# Mutating a nanobody against a Mycobacterium marinum condensation domain-containing protein

The target sequence came from a condensation domain-containing protein of Mycobacterium marinum: VVLHLDGPLDTEALRAALDDLITRHETLRTRFSTTSEGIGYQDILTPNQANLSWHVVDARGWTPQHLHTAIDEATNYHFDLAAEIPIRATILHTAPHQHVLVLLIHRIAADGWSLGPLARDLDTAYTARLHGHPPAWVPLPVHY

The starting binder was a nanobody (VHH): EVQLVESGGGLVQAGGSLRLSCVASGITDGLIYMAWYRQPPGNERDWVATILLGIADYADSVKGRFTVSRDNAKNTLYLQMNSLEPEDTATYYCWDEIREIWGQGTLVTVSS

Here is the predicted structure of the unmutated complex.
């Protein structure tokens, strides 16, 4: 799943919103490993243990071809699901108020039926962080 | 049930401006991932603009002339079209990417 947009972006608000999203959604802070026998297991990190792969690139003055190549490379990144959480953000700063965001979420963490809730939560969190406060989500009612 | 209804189309002279509206009904969580498409007479539907996170992206042919915005308090998506050219003549459609629904379209005719 790739979210790609071109326009003005508040990178501080976006970073905070992505951290909010990772805190709320356990699948975004889960590593997926296999035992030597090929049996899969999940390692759910706490929000404090989850380190978002956040890459900000100064792309000002790049040719369109160079920019296109960098976007393609970011889009085609191959996750090592045993070693990293299944979400990665690359931000290319193309002009003083222009950015390209490549937000990559591995399918194992976000199938097609969950895209709506993730997008809604990200929009809610980003909007809240733009106004200087955390999102006002209703906490998950019970973990069991 | 979610429905999208476009309005604001009409006849305008080249160089003129129009503002299109897309009103969504049956939603409670806002317009999150929305787009405008247009279908020129006798042609396929072409992408015009997308808005996500309140940030818009535009087709090269309209960049600098068109502006998309949203008002989530009114569940309305807007397309402000300036410096219109005859090649902008098309039926304009609102698209909700998450819910995968189209509006019915509004016709824009730009005369020379």
């Amino acid at each position: 799943v790739v979210l790609h947009l071109d326009g003005p972006l508040d990178t501080e608000a976006l970073r905070a919103a992505l951290d909010d999203l990772i805190t709320r959604h356990e699948t975004l802070r889960t590593r997926f490993s296999t035992t030597s026998e090929g049996i899969g297991y999940q390692d759910i990190l706490t929000p404090n243990q989850a380190n978002l792969s956040w890459h900000v690139v100064d792309a000002r003055g790049w040719t369109p071809q160079h920019l296109h190549t960098a976007i393609d490379e970011a889009t085609n990144y191959h996750f090592d699901l045993a070693a990293e959480i299944p979400i990665r953000a690359t931000i290319l700063h193309t002009a003083p108020h222009q950015h390209v965001l490549v937000l990559l979420i591995h399918r194992i963490a976000a199938d097609g039926w969950s895209l709506g809730p993730l997008a809604r939560d990200l929009d809610t969190a980003y909007t809240a962080r733009l106004h200087g406060h955390p999102p006002a989500w209703v906490p998950l009612p019970v973990h069991y | 049930e979610v429905q999208l209804v476009e309005s604001g189309g009409g006849l305008v002279q080249a160089g003129g401006s129009l503002r299109l509206s897309c009103v969504a009904s049956g939603i409670t969580d806002g317009l999150i991932y929305m787009a405008w498409y247009r279908q020129p007479p006798g042609n396929e539907r072409d992408w015009v603009a997308t808005i996500l996170l309140g940030i818009a992206d535009y087709a090269d042919s309209v960049k600098g002339r068109f502006t998309v915005s949203r008002d989530n308090a009114k569940n309305t998506l807007y397309l402000q079209m300036n410096s219109l050219e005859p090649e902008d003549t098309a039926t304009y459609y609102c698209w909700d990417e998450i819910r995968e629904i189209w509006g019915q379209g509004t016709l824009v005719t730009v005369s020379s």

The site joined the target's N-terminal strand to a helical stretch running from Leu115 to Thr127. In the starting complex, the binder's Tyr33, Leu52 and Ile55 lay along target Leu3, Leu5 and the following loop, while binder Asp57 sat near target Asp6. On the helix, binder Ile32 and Leu53 provided packing, and binder Asp29 and Arg70 formed salt bridges with target Arg120 and Asp123, respectively. Numbering is sequential along each chain and follows no antibody scheme.

All structures and outcomes here were predicted by computation, and none was tested experimentally. Each design was made from, and compared with, the best so far, called the template.

## Design 1: Asp29His

The prediction for Asp29His was a large setback. In CDR1, Asp29 had paired with the target's Arg120, and with histidine there the binder had no reliable placement. A mostly neutral imidazole cannot replace a salt bridge, on which this version of the interface may have depended.

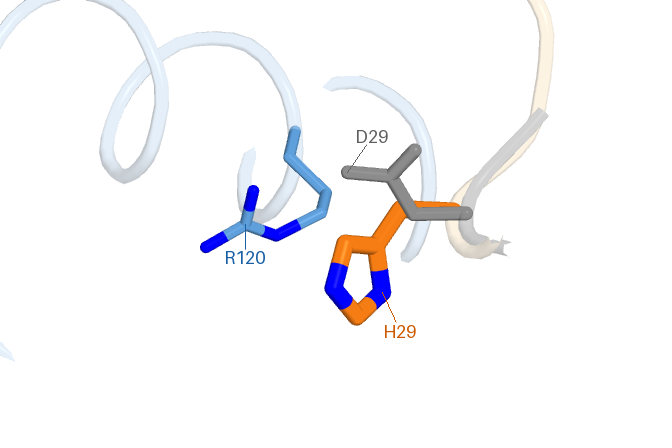
Asp29His beside target Arg120, overlaid on the template's pose, with the old side chain gray, the new one orange and target residues blue. The close-ups each come from a single predicted structure, whose polar contacts are dashed; the description keeps to bonds found in a majority of the models.

## Design 2: Ile32Glu, Leu52Phe and Ile98Arg

What Ile32Glu, Leu52Phe and Ile98Arg produced was far weaker predicted binding. Ile32 had rested on target Ala119, Arg120 and Asp123, Leu52 had covered target Leu3 and Leu5, and Ile98 in CDR3 had grazed the helix. No convincing complex emerged. A glutamate near target Asp123 could have been repelled, but the three effects could not be separated.

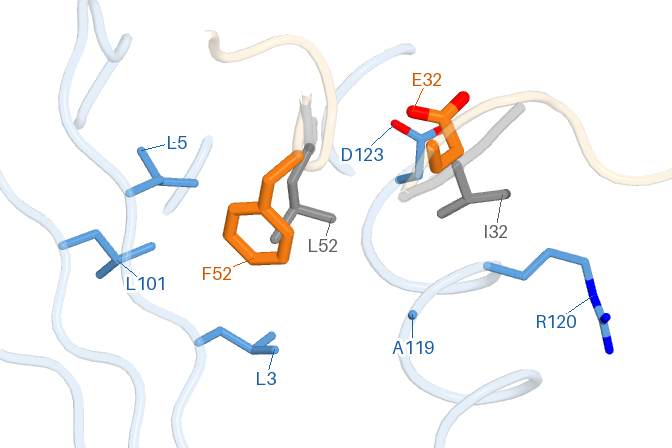
Leu52Phe and Ile32Glu on the template's pose, with target Leu3, Leu5, Arg120 and Asp123.

## Design 3: Asp29Tyr, Leu52Lys and Ile55Tyr

When Asp29Tyr, Leu52Lys and Ile55Tyr were applied, contact with the target was predicted to weaken sharply. The binder's position became uncertain. Any of the changes might have been responsible: they removed the charge facing target Arg120, introduced one beside target Leu3 and Leu5, and added bulk at the target's Gly7 to Leu9 loop.

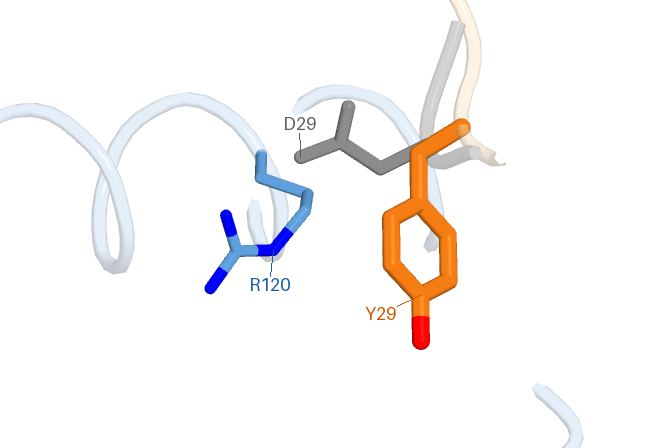
Asp29Tyr on the template's pose, with target Arg120.

## Design 4: Ile98Phe

For Ile98Phe, the computed result was a major step back. Ile98 had only brushed target Gly116 and Ala119, and the mutant could not be placed with confidence. Such light contacts did not explain so large a loss, although the ring may have lacked room against the helix.

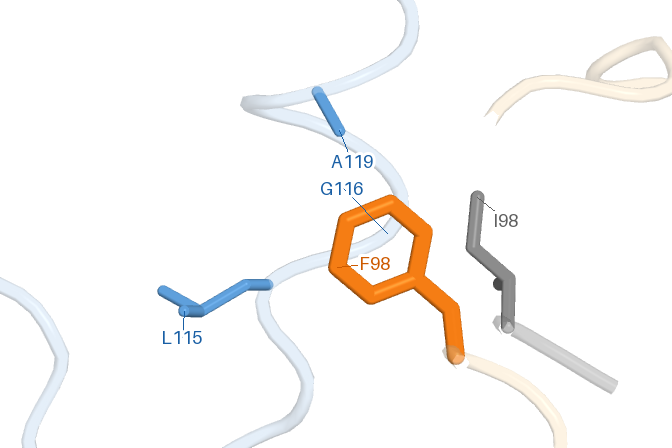
Ile98Phe with target Leu115, Gly116 and Ala119.

## Design 5: Asp29His, Leu52Phe and Asp57Ala

Together, Asp29His, Leu52Phe and Asp57Ala produced tighter predicted binding, and this design became the template. His29 gave up the salt bridge and lay against target Gly116, Pro117 and Arg120. Phe52 met target Leu3 and Leu101, where leucine had met Leu3 and Leu5. Ala57 removed a negative charge beside target Asp6, which gained hydrogen bonds with the backbone of binder Ala56 and Tyr58. Binder Tyr33 also reached target Val1.

Relief of charge repulsion was an attractive explanation, but Asp57Ala was never tried alone. Since Asp29His had done badly by itself, its effect evidently depended on the accompanying mutations.

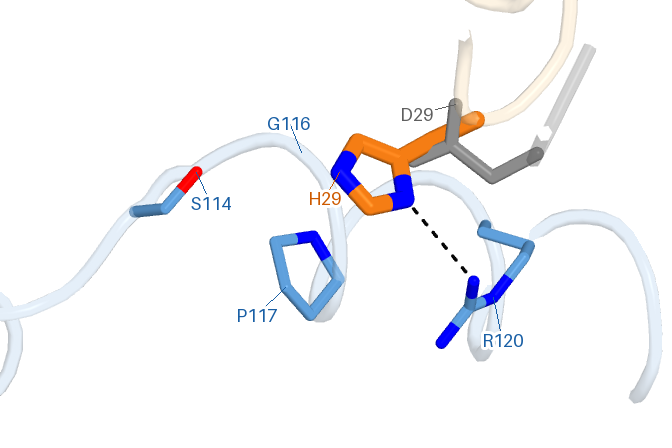
Asp29His with target Ser114, Gly116, Pro117 and Arg120, the earlier binder overlaid on this design's pose.

## Design 6: Ala57Asn

With Ala57Asn in place, binding was expected to weaken greatly. Ala57 had just skimmed target His4, Leu5 and Asp6, and asparagine left no dependable pose. The larger side chain may have kept the neighbouring CDR2 backbone from approaching the target strand.

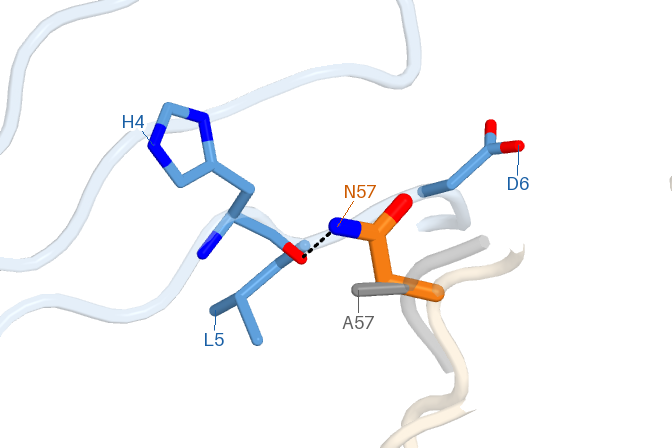
Ala57Asn with target His4, Leu5 and Asp6.

## Design 7: Ile55Leu, Ala57Pro and Tyr58Phe

Ile55Leu, Ala57Pro and Tyr58Phe amounted to a severe predicted setback. The original residues had followed the target from His4 to Leu9, and the mutant found no clear position. Proline restricts the backbone and might have distorted the segment bonded to target Asp6, though the other mutations could also have contributed.

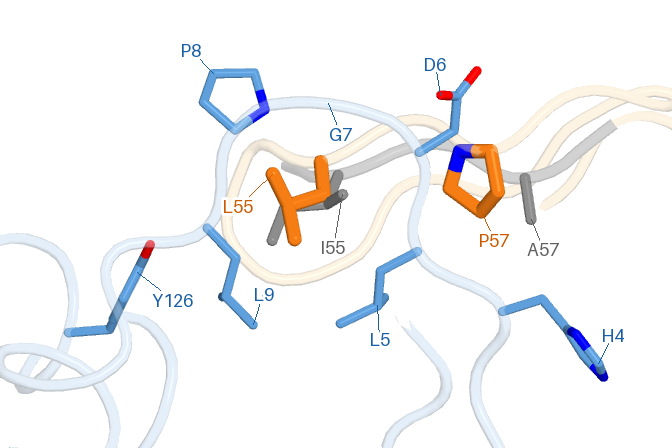
Ile55Leu and Ala57Pro with target His4 through Leu9 and Tyr126.

## Design 8: Ala56Ser

What Ala56Ser yielded was much weaker modelled binding. Ala56 had made a main-chain hydrogen bond with the backbone of target Asp6. Serine could in principle make the same bond, so the contacts did not account for the loss of a well-defined complex.

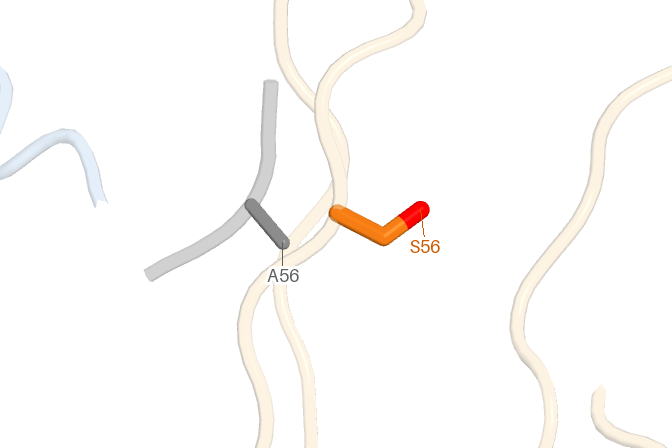
Ala56Ser, with no target residue near enough to be drawn.

## Design 9: Leu53Pro, Tyr58Ile and Arg99Glu

Once Leu53Pro, Tyr58Ile and Arg99Glu were introduced, the predicted hold on the target loosened drastically. Leu53 had nestled against target Leu122, Asp123 and Tyr126, and Tyr58 against target Asp6, while Arg99 had no consistent partner. With no trustworthy pose to inspect, proline was a plausible suspect, since it would both reduce the helix contact and constrain CDR2.

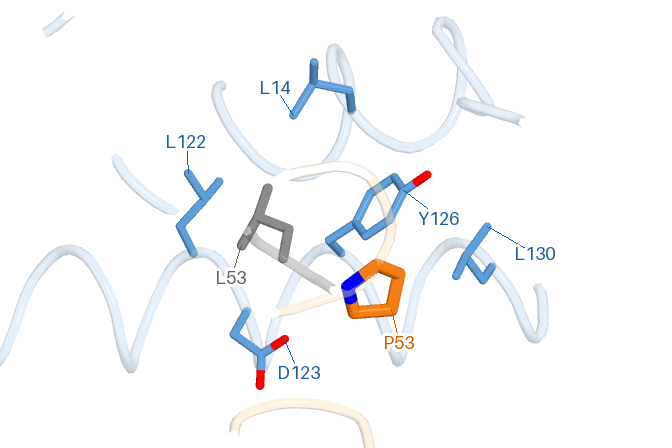
Leu53Pro with target Leu14, Leu122, Asp123, Tyr126 and Leu130.

## Design 10: Phe52Ser, Leu53Met and Tyr58Thr

The computed verdict on Phe52Ser, Leu53Met and Tyr58Thr was a heavy loss. The binding arrangement was unresolved. Serine was probably too small and polar to cover target Leu3 and Leu101 as Phe52 had, but the side chains facing the target's helix and Asp6 changed too.

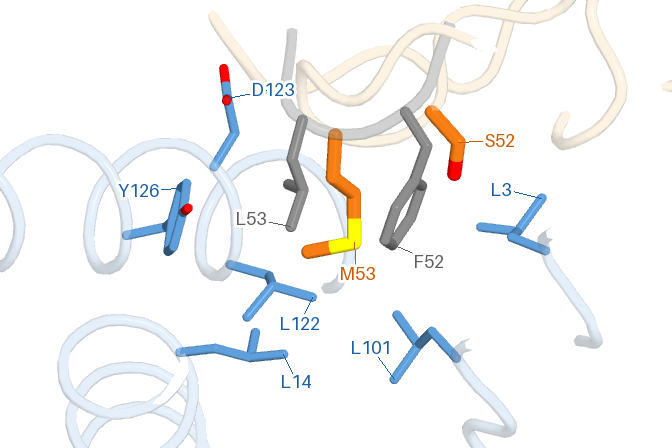
Leu53Met and Phe52Ser on the template's pose, with target Leu3, Leu101, Leu122 and Tyr126.

## Design 11: Phe52Leu, Ile55Leu and Ala56Val

Phe52Leu, Ile55Leu and Ala56Val gave far weaker predicted binding. All three positions stayed hydrophobic, yet no credible pose remained. Shape therefore seemed to matter, whether through the ring lost from target Leu3 and Leu101, the shifted branch near target Leu5 and Leu9, or the added bulk beside the backbone bond to target Asp6.

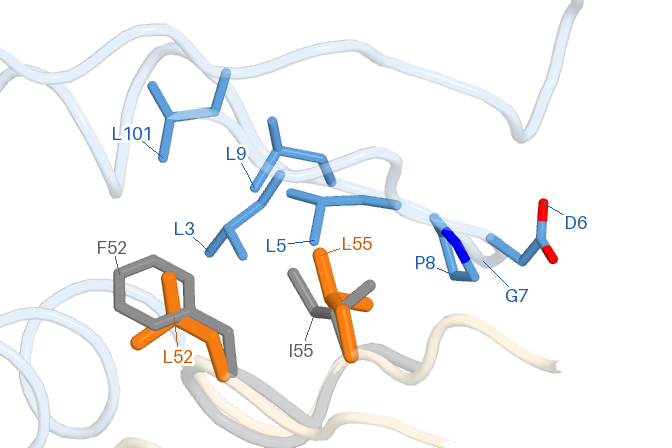
Ile55Leu and Phe52Leu with target Leu3, Leu5, Leu9 and Leu101.

## Design 12: Ile55Thr

When Ile55Thr was applied, the interaction was predicted to weaken substantially. Ile55 had leaned on target Leu5, Gly7 and Leu9, and the mutant had no settled placement. Threonine kept the branching but was shorter and carried a hydroxyl, probably a poor match for this nonpolar patch.

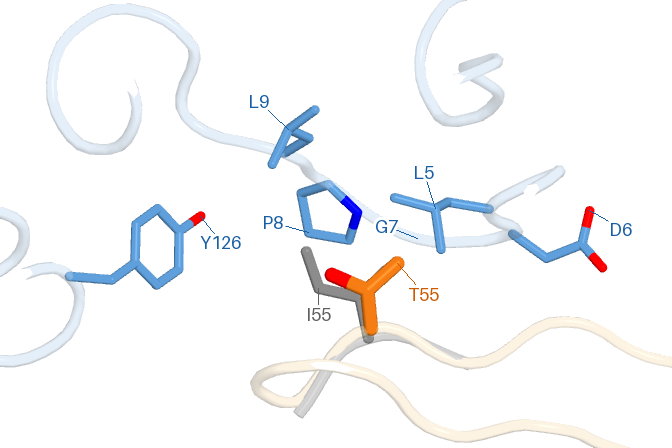
Ile55Thr on the template's pose, with target Leu5 through Leu9 and Tyr126.

## Design 13: Ile55Met

The prediction for Ile55Met was a large improvement, making it the new template. Met55 kept the contacts with target Leu5 and Leu9 and let go of Gly7. Elsewhere, binder Thr50 gained target Leu3, and binder Phe52 gained target Val1. The flexible, unbranched methionine may have let CDR2 settle more closely along the strand.

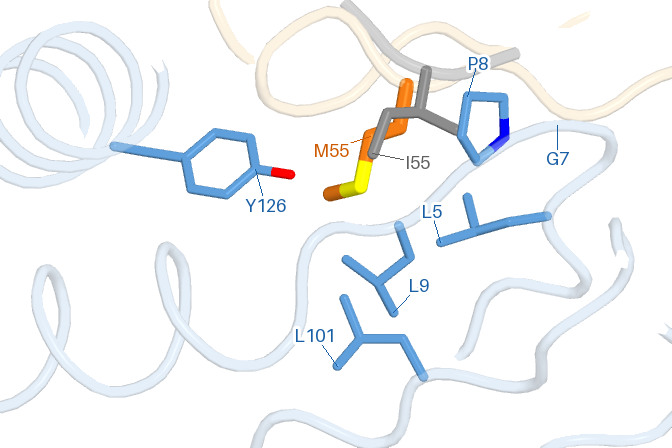
Ile55Met with target Leu5, Gly7, Leu9, Leu101 and Tyr126.

## Design 14: Phe52Glu

What Phe52Glu brought was far lower computed affinity. The ring had been sitting among target Val1, Leu3, Leu101 and Leu103, and glutamate left the complex ill defined. Burying a carboxylate there would probably cost its hydration without offering a compensating partner.

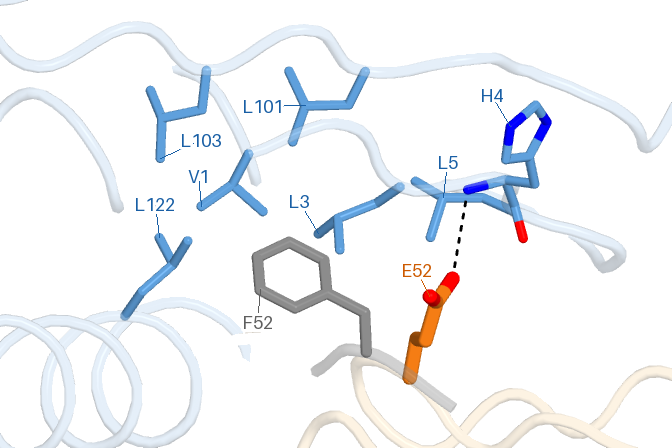
Phe52Glu with target Val1, Leu3, Leu101 and Leu103.

## Design 15: Ile32Ala

With Ile32Ala, binding was expected to strengthen, and the mutation was carried into the template. Ile32 had touched target Ala119, Arg120 and Asp123, whereas alanine kept only Ala119 and Asp123. The contacts alone did not explain the gain, though a smaller side chain may have eased crowding against the helix.

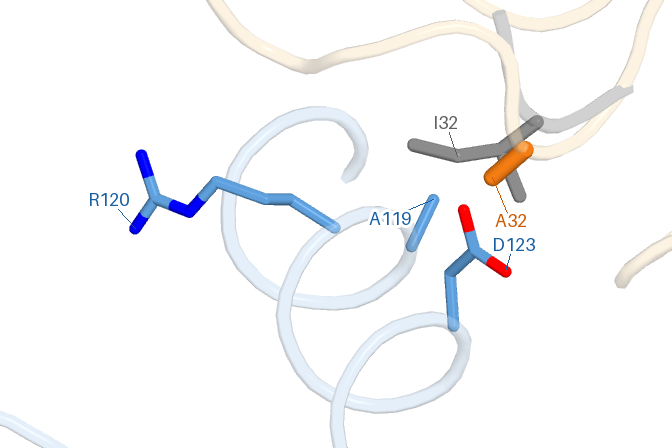
Ile32Ala with target Ala119, Arg120 and Asp123.

## Design 16: Ala57Asn

On the template carrying Met55 and Ala32, Ala57Asn was a large predicted setback. Where alanine had lightly touched the strand, Asn57 pressed against target His4 and hydrogen-bonded to its backbone. However, binder Ala56 and Tyr58 lost their backbone bonds to target Asp6, and binder Phe52 lost target Val1. The local gain apparently came at the expense of the wider CDR2 fit.

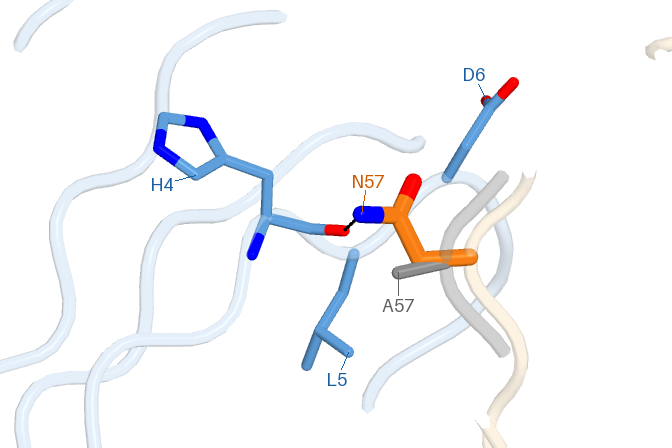
Ala57Asn beside target His4, Leu5 and Asp6.

## Design 17: Thr28Gln

Thr28Gln left predicted binding essentially unaltered, so the template was kept. Thr28 had scarcely reached target Arg120, while Gln28 made a backbone hydrogen bond to it. That bond may have added little over the ones water would otherwise supply.

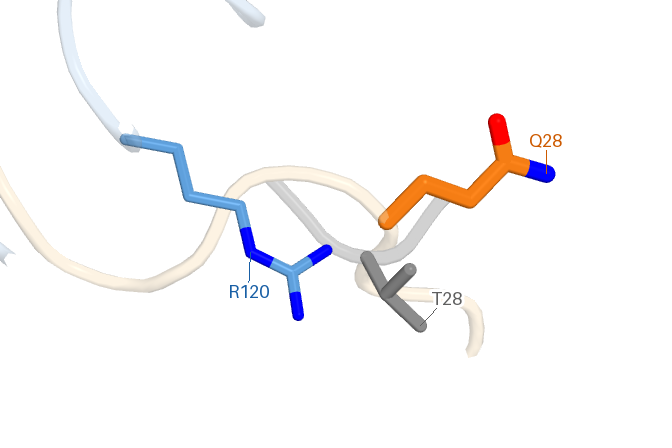
Thr28Gln with target Arg120.

## The best design

Design 15 was the best overall, with this sequence: EVQLVESGGGLVQAGGSLRLSCVASGITHGLAYMAWYRQPPGNERDWVATIFLGMAAYADSVKGRFTVSRDNAKNTLYLQMNSLEPEDTATYYCWDEIREIWGQGTLVTVSS

It carried Asp29His, Ile32Ala, Leu52Phe, Ile55Met and Asp57Ala. It was predicted to bind far better than the starting nanobody, and its interface was modelled with confidence.

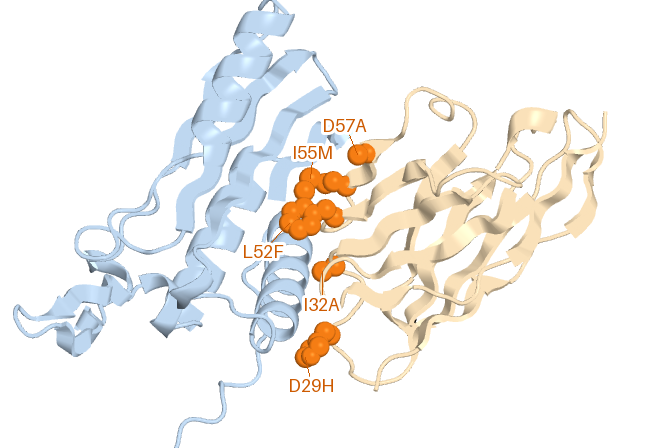
The whole final complex, with the target pale blue, the binder pale orange and side chains that differ from the start as orange spheres.

## What this target wants from a binder

The predictions favored a hydrophobic CDR2 of a particular shape. Binder Phe52 covered target Val1, Leu3 and Leu101, supported by binder Tyr33 and Thr50. Binder Leu53 rested on target Leu122, Asp123 and Tyr126, and binder Met55 spanned target Leu5, Leu9 and Tyr126. Methionine at that position gave the largest gain from any single mutation.

Around target Asp6, they favored alanines at binder positions 56 and 57, with hydrogen bonds from the backbone of Ala56 and Tyr58 and a salt bridge from framework Lys63. Against the helix, alanine was preferred to isoleucine at binder position 32, while framework Arg70 and Asn72 provided polar partners for target Asp123. Binder Ile98 lay on target Leu115 and Ala119. Binder His29 lay on target Gly116 and Pro117, but succeeded only alongside Phe52 and Ala57.

The clearest things to avoid in the binder, according to the predictions, were glutamate at 52, threonine at 55, serine at 56, asparagine at 57 and phenylalanine at 98. Prolines in CDR2 and an acidic residue beside target Asp6 also looked unfavorable, although that evidence came only from combined mutations.